# Shaping a minibinder against a Burkholderia antirestriction protein

This site on a Burkholderia antirestriction protein posed a problem of mixed chemistry. Its mostly helical surface set leucine, valine and isoleucine among arginines, serines and a glutamate, so a binder had to cover greasy side chains while accommodating their polar neighbours.

Target sequence: MIAANSAEQRDINARLVGTAQRSRFLVDLFGTRLSIAGEARVFGCARRLSTDYTGGYWNFYRLPNGSGYLAPEVPPASGKFDVCIAANSYEGSVSADAFGIIVTSYVLNGLVFDLAQRRLDCDVLADKYHALVNYAKQHDERIEILRAID

Starting 65-residue minibinder: MTVEEALKALKELAKTASPDDAEYLENIIEDIFDAYTNPSDELYPDVTDEALVDFAERALKEIRQ

Predicted structure:
């Protein structure tokens, strides 16, 4: 377990990235050559995974373990994103925060595979992916998140 | 604003930015340039000139704050 008690778990919580640091966050998360591609893939993935996604502002979150994620600021009117993923037969409804973690996980993993196919170093991105999944294991919506990304 | 104008603005800002911000802007410049000159590359699905300009404008605003 990443955290040994509730005080330590609170100390490892996601931190909202300030408005002046958003572009640096994207470079830190996706790498110097893939920040634009990574962000574009997040928005594309969001459209593919949920018809409830209609655009809007995304918050960026740093994790103390060195990873991070993006998440919509405003959920749909229903309060949750209905997510449908044909590849693993997942269907569920999740908060904007969980939706962002799911989408970011798929994008990181997809970039790892794309870099590996080009025989490029993907270790840093793979570490980002695994650290995000480890955070997701402690999330209030962990069951839905882990089912979605399985 | 065109992608070329956006790249010029980023380069001008990098000349006067802190060393950390300048390095950061140079990375963004390279990302935009790579995407702009390789529009059919499978790494950049759905990255339009408009998206490149939007990314540049956000970075400029963030550093100038």
């Amino acid at each position: 377990m990443i955290a040994a008690n509730s005080a330590e778990q609170r100390d490892i919580n996601a931190r909202l990235v300030g408005t002046a640091q958003r572009s640096r966050f994207l470079v830190d998360l996706f790498g110097t050559r893939l920040s634009i591609a990574g962000e574009a893939r997040v928005f594309g993935c969001a459209r593919r995974l949920s018809t409830d996604y209609t655009g809007g502002y995304w918050n960026f979150y740093r994790l103390p373990n060195g990873s991070g994620y993006l998440a919509p600021e405003v959920p749909p009117a229903s309060g949750k994103f209905d997510v449908c993923i044909a590849a693993n037969s997942y269907e569920g409804s999740v908060s904007a925060d969980a939706f962002g973690i799911i989408v970011t996980s798929y994008v990181l993993n997809g970039l790892v595979f794309d870099l590996a196919q080009r025989r490029l170093d993907c270790d840093v991105l793979a570490d980002k992916y695994h650290a995000l999944v480890n955070y997701a294991k402690q999330h209030d919506e962990r069951i839905e998140i882990l089912r979605a990304i399985d | 604003m065109t992608v070329e104008e956006a790249l010029k603005a980023l380069k001008e800002l990098a000349k006067t930015a802190s060393p950390d911000d300048a390095e950061y802007l140079e990375n963004i410049i390279e990302d935009i340039f790579d995407a702009y000159t390789n529009p059919s590359d499978e790494l950049y699905p759905d990255v339009t000139d408009e998206a490149l300009v939007d990314f540049a404008e956000r970075a400029l605003k963030e550093i100038r704050q």

All structures and binding effects here were computed, and only experiments could confirm them. Each mutant of the binder was made from, and compared with, the best design so far, called the template.

## Aspartate 34 to glutamate

The predicted binding call for Glu34 was essentially no change, and the template stayed. Asp34 had formed a salt bridge with target Arg33, which the longer glutamate only grazed, suggesting that this ion pair contributed little.

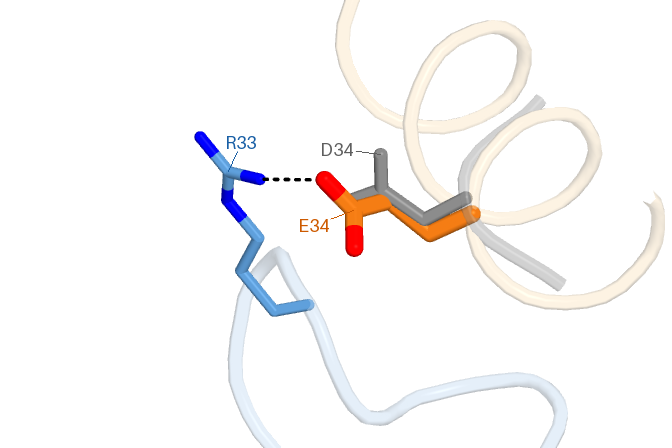
Aspartate 34 to glutamate beside target Arg33, with the old side chain gray, the new one orange and the target blue. In every panel, a dashed line is a polar contact in that particular model; a bond that most other predictions lack is treated as absent in the text.

## Leucine 43 to phenylalanine and arginine 58 to glutamate

The computed effect of this pair on binding was a large reduction. Leu43 had rested against target Leu34 and Arg118, while Arg58 paired with target Glu39. The mutant could not be placed reliably, but either crowding by the ring or repulsion between glutamates was plausible.

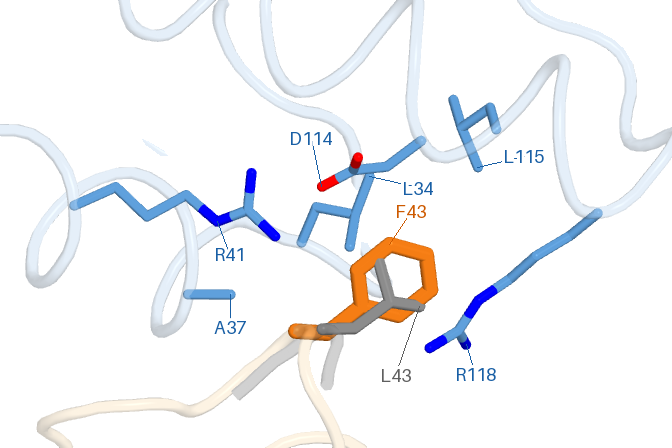
Leucine 43 to phenylalanine near target Leu34, Leu115 and Arg118.

## Aspartate 20 to tryptophan

The Trp20 mutant brought neither gain nor loss in predicted binding and was set aside. Its indole lay against target Arg24, which aspartate had hardly reached, but binder Tyr24 lost contact with target Val27, perhaps cancelling any benefit.

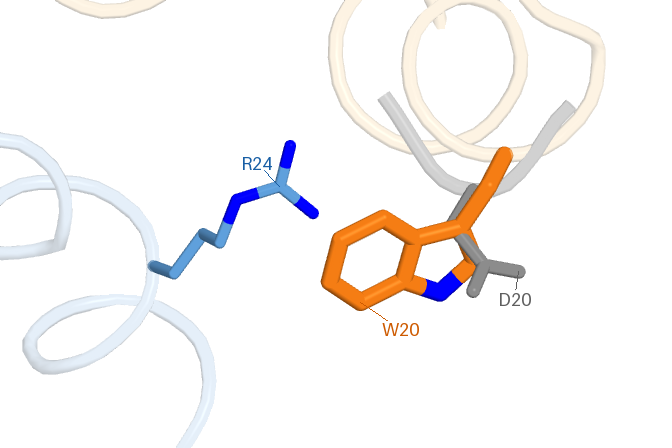
Aspartate 20 to tryptophan beside target Arg24.

## Leucine 52 to tyrosine and phenylalanine 55 to glutamate

With these mutations introduced, binding was predicted to weaken sharply. Both original side chains had covered target Ile36, and Phe55 also met target Leu26. No dependable pose emerged, though polar groups probably suited this hydrophobic patch poorly.

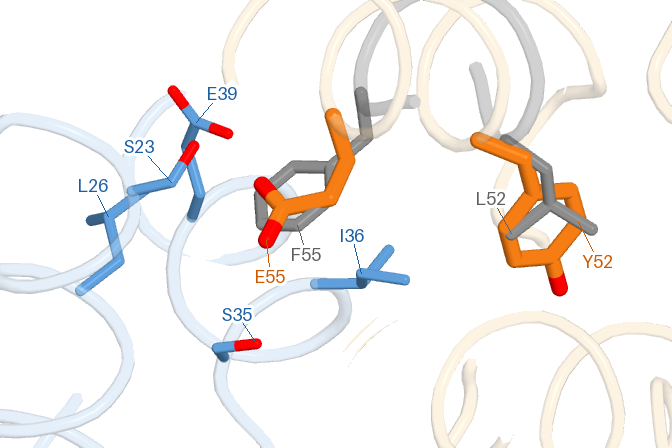
Leucine 52 to tyrosine and phenylalanine 55 to glutamate near target Leu26, Ile36 and Glu39.

## Aspartate 31 to isoleucine and glutamate 62 to tyrosine

Once it carried this pair, the binder was expected to hold the target more loosely. Asp31 had hydrogen-bonded to target Ser35, and Glu62 to the side chain and backbone of target Ser23. Both carboxylates were removed together, and the uncertain pose left the cause unresolved.

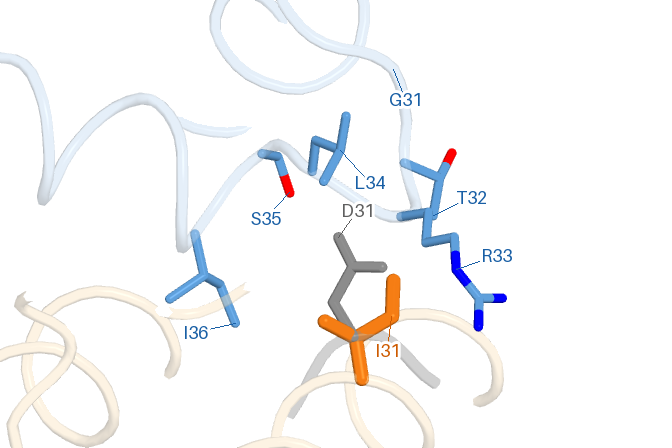
Aspartate 31 to isoleucine near target Thr32, Arg33, Ser35 and Ile36.

## Aspartate 20 to leucine and glutamate 62 to aspartate

Of the template and this mutant, the better predicted binder was the template. Asp20 had only brushed target Arg24. Aspartate at 62 kept the charge but was one carbon shorter, possibly too short for target Ser23, although the mutant's placement was unreliable.

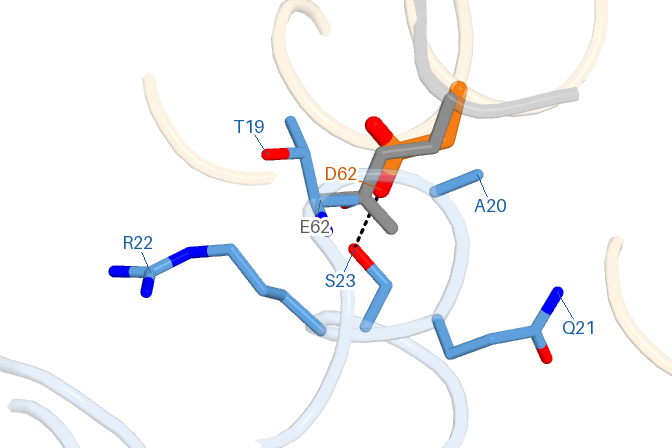
Glutamate 62 to aspartate near target Ala20, Arg22 and Ser23.

## Aspartate 41 to glutamate and glutamate 62 to alanine

The computed binding call for this pair was a loss. Glu41 retained the charge with which Asp41 had engaged target Arg118, whereas alanine could not replace the hydrogen bonds to target Ser23. That pointed tentatively to position 62, with no trustworthy pose to check.

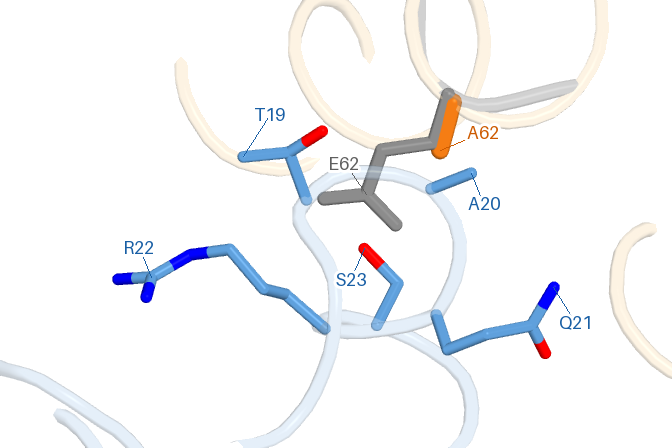
Glutamate 62 to alanine, laid onto the template's pose, near target Ala20 and Ser23.

## Arginine 58 to methionine

The modelled effect of Met58 on binding was neutral, so arginine stayed. The salt bridge to target Glu39 gave way to packing against target Ser23, which also gained contacts from binder Tyr24 and Phe55. The bridge therefore seemed replaceable.

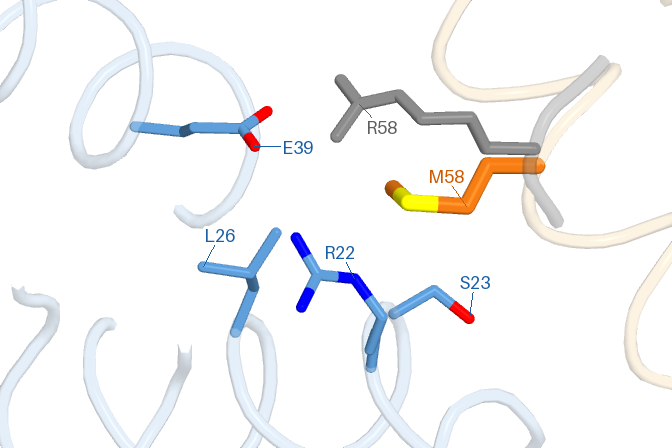
Arginine 58 to methionine near target Arg22, Ser23 and Glu39.

## Leucine 43 to lysine and glutamate 62 to glutamine

This mutant was dropped, with far weaker predicted binding. Lysine brought a positive charge where leucine had met target Leu34 and Arg118, and glutamine removed the charge facing target Ser23. Repulsion or weaker hydrogen bonds could have mattered, but the binding geometry was uncertain.

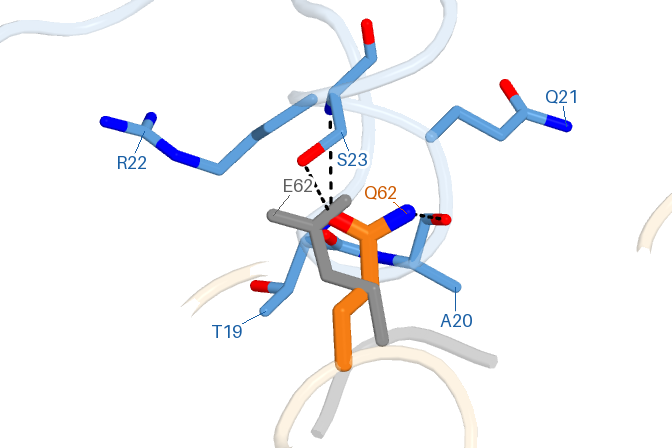
Glutamate 62 to glutamine near target Ala20, Arg22 and Ser23.

## Aspartate 31 to valine and glutamate 62 to methionine

When these mutations were introduced, computed binding weakened. Neither hydrophobic side chain could reproduce the original hydrogen bonds, from Asp31 to target Ser35 and from Glu62 to target Ser23. The model settled on no convincing pose, and the two effects could not be separated.

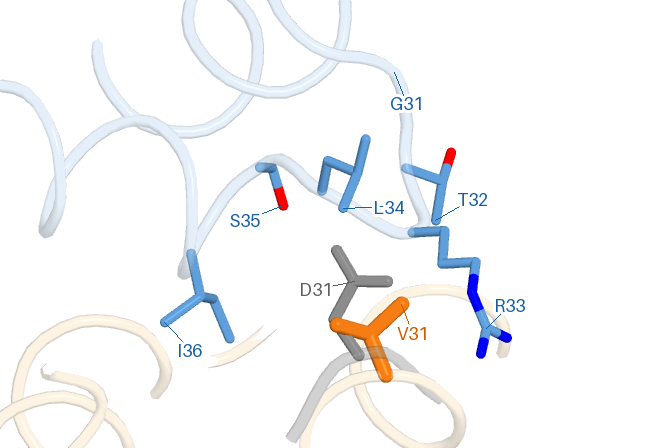
Aspartate 31 to valine near target Thr32, Ser35 and Ile36.

## Asparagine 27 to alanine and alanine 51 to lysine

With this pair, the binder was predicted to bind much more tightly, and it became the template. Ala27 touched target Thr32 as asparagine had, while Lys51 just reached target Ala40 from a position that had lacked steady contact. These modest changes did not explain so large a gain.

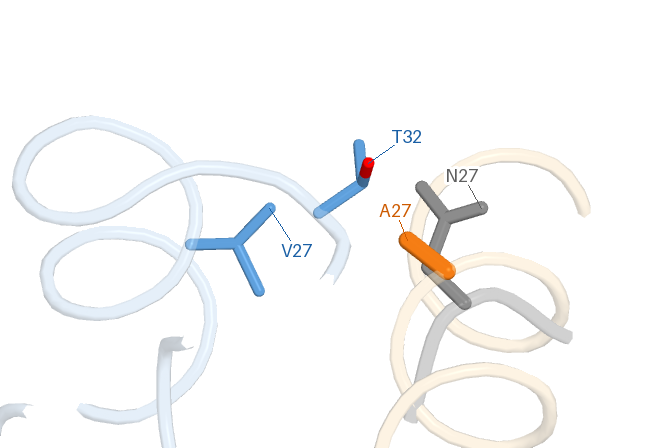
Asparagine 27 to alanine near target Val27 and Thr32.

## Valine 47 to leucine and alanine 59 to asparagine

Between this mutant and the template, predicted binding strongly favored the template. Leu47 still met target Ile36, and position 59 still skimmed target Ser23. However, binder Ala27 lost target Thr32, and binder Asp31 lost hydrogen bonds to the backbone of target Ser35 and Ile36. Added bulk may have shifted the binder's second helix.

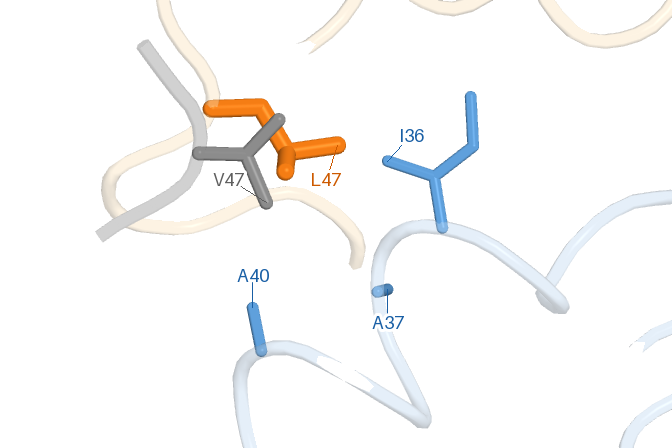
Valine 47 to leucine near target Ile36, Ala37 and Ala40.

## Alanine 27 to glutamine and glutamate 62 to threonine

The predicted binding call here was a large loss. Gln27 maintained contact with target Thr32, but Thr62 lost the hydrogen bonds to target Ser23 and scarcely reached target Ala20. Binder Tyr24 and Phe55 also parted from target Val27 and Leu26, respectively, consistent with Glu62 anchoring this region.

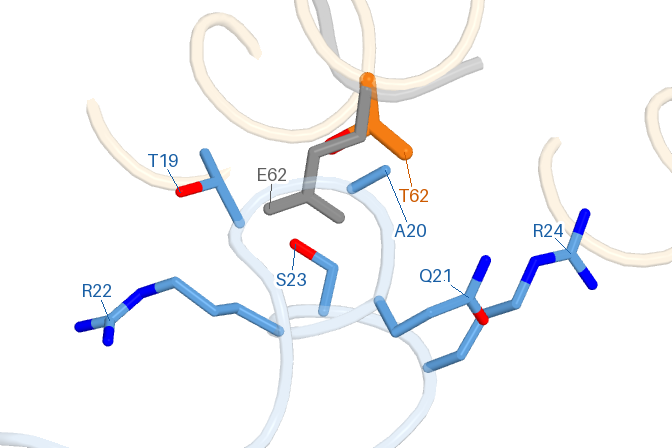
Glutamate 62 to threonine near target Ala20 and Ser23.

## Tyrosine 24 to histidine

The computed effect of His24 on binding was an improvement, and it joined the template. Tyrosine had been hydrogen-bonded to target Asp28. Histidine bonded to target Ser23 instead, still lying against target Arg24 and Val27, and binder Asp31 gained contact with target Thr32. The smaller polar ring probably allowed a snugger fit.

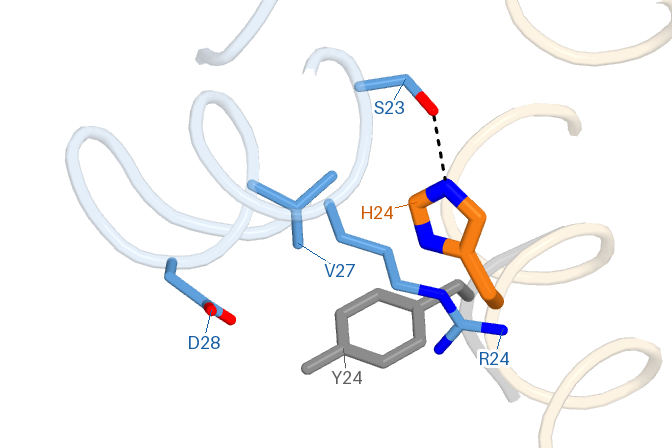
Tyrosine 24 to histidine near target Ser23, Arg24, Val27 and Asp28.

## Alanine 27 to asparagine

This reversion gave no real gain or loss in predicted binding, so Ala27 remained. Either side chain sat against target Thr32. That indifference suggested Lys51 had driven the earlier paired gain, although the template had since acquired His24.

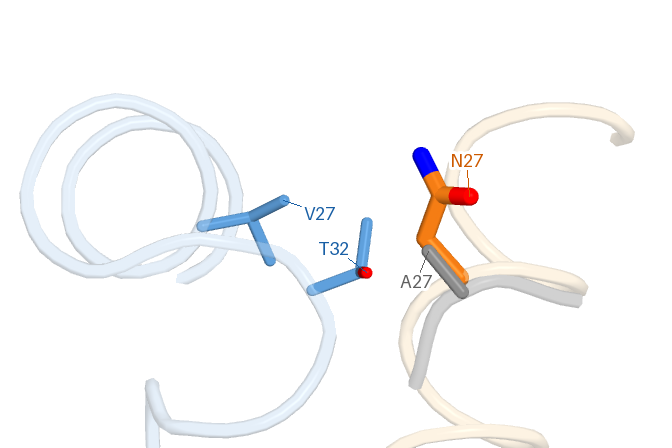
Alanine 27 to asparagine near target Val27 and Thr32.

## Aspartate 20 to glutamine and leucine 43 to alanine

With these mutations in place, binding was expected to weaken. Gln20 gave up the salt bridge that Asp20 made to target Arg24 in this template. Ala43 was too small to reproduce leucine's packing against target Leu34, Leu115 and Arg118. Either loss could have been responsible.

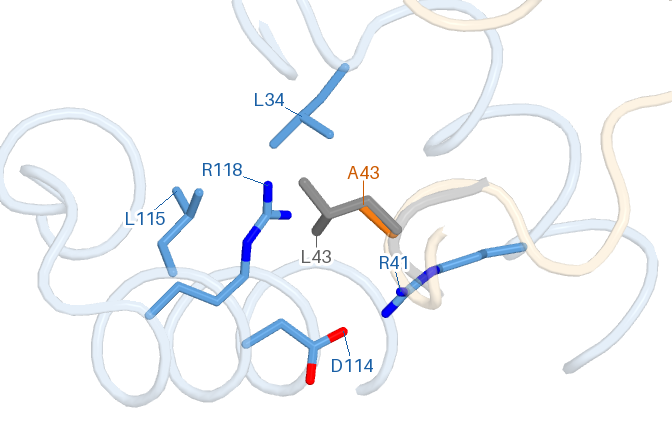
Leucine 43 to alanine near target Leu34, Leu115 and Arg118.

## Histidine 24 to asparagine and glutamate 42 to aspartate

Carrying this pair, the binder was predicted to bind more loosely. Asn24 kept the hydrogen bond to target Ser23 but lost the ring's packing against that residue and target Val27. Asp42 formed a salt bridge with target Arg118, which Glu42 had merely approached, yet this apparently could not compensate.

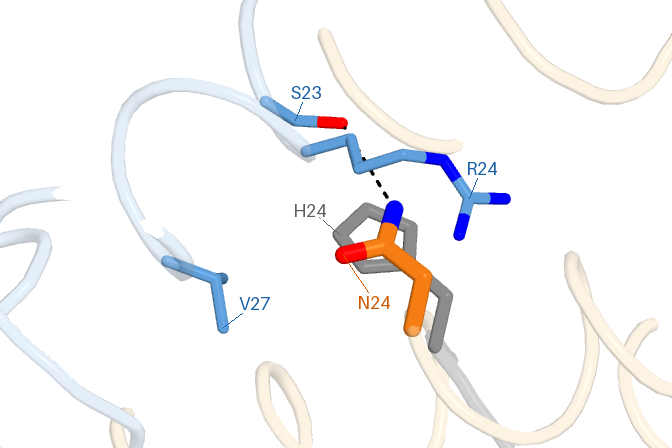
Histidine 24 to asparagine near target Ser23, Arg24 and Val27.

## Aspartate 31 to valine and glutamate 42 to proline

Of the two designs, the mutant was the better predicted binder and became the template. Val31 gave up aspartate's hydrogen bonds to the target backbone but kept its packing against target Thr32, Arg33 and Ile36. Pro42, like glutamate, hardly touched the target, while binder Glu30 and Lys51 settled against target Thr32 and Ala40, respectively.

Valine may have avoided the cost of burying a charge, or proline may have stiffened its loop. The earlier loss with Val31 now seemed more likely to reflect its partner, Met62.

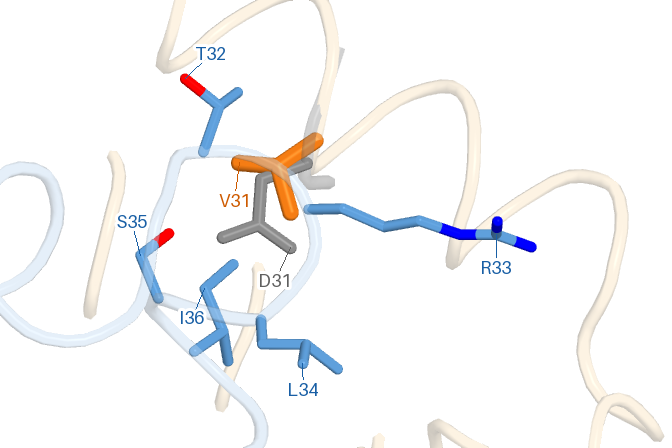
Aspartate 31 to valine near target Thr32, Arg33 and Ile36.

## Alanine 27 to asparagine and aspartate 46 to glutamate

The modelled binding call for this pair was no appreciable change, and the template stayed. Asn27 made fuller contact with target Thr32 than alanine had, while Glu46 traded a glancing contact with target Arg41 for one with target Gly44. Both positions seemed peripheral.

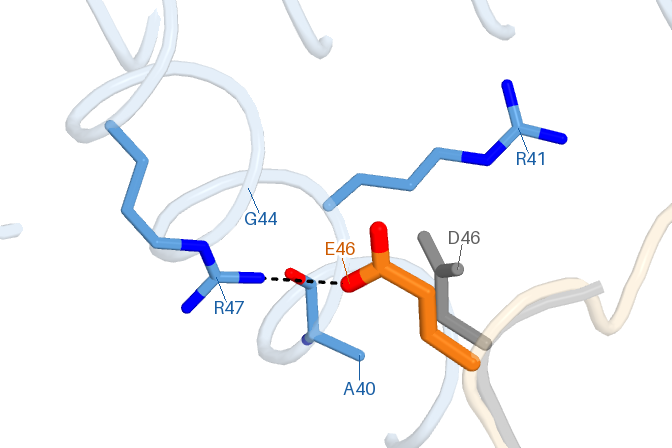
Aspartate 46 to glutamate near target Ala40, Arg41 and Gly44.

## The resulting design

The best design carried tyrosine 24 to histidine, asparagine 27 to alanine, aspartate 31 to valine, glutamate 42 to proline and alanine 51 to lysine. It was predicted to bind far better than the starting design, with a confidently modelled interface.

Final sequence: MTVEEALKALKELAKTASPDDAEHLEAIIEVIFDAYTNPSDPLYPDVTDEKLVDFAERALKEIRQ

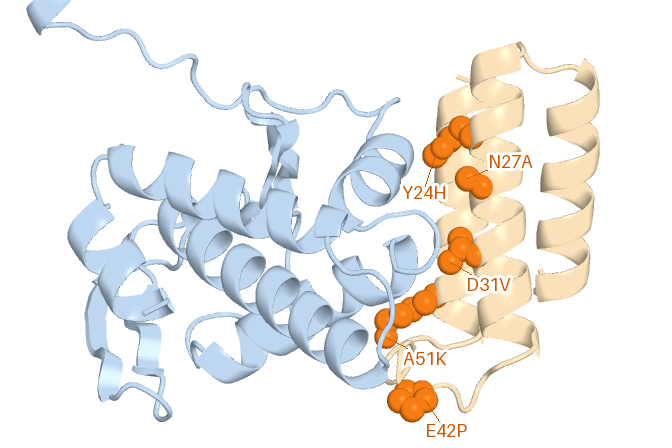
The final complex, with the target pale blue, the binder pale orange and the mutated side chains as orange spheres.

## What this target wanted from a binder

The predictions favored a hydrophobic centre, with binder Val31, Val47, Leu52 and Phe55 around target Ile36, and binder Leu43 against target Leu34 and Leu115. At target Ser23, they favored a compact, hydrogen-bonding ring at binder position 24 and glutamate at 62. Every mutant lacking Glu62 fared worse, although each carried a second mutation. Lys51, Val31 and Pro42 were favored too, with the caveat that none was tested alone.

The designs that the predictions disfavored put polar groups at 52 and 55, replaced Leu43 with an aromatic, charged or tiny side chain, or enlarged 47 and 59 together. Binder Asp41 and Arg58 retained salt bridges to target Arg118 and Glu39, but losing the bridge at 34 or 58 alone barely altered computed binding. Close packing and well-placed hydrogen bonds appeared to matter more than extra ion pairs.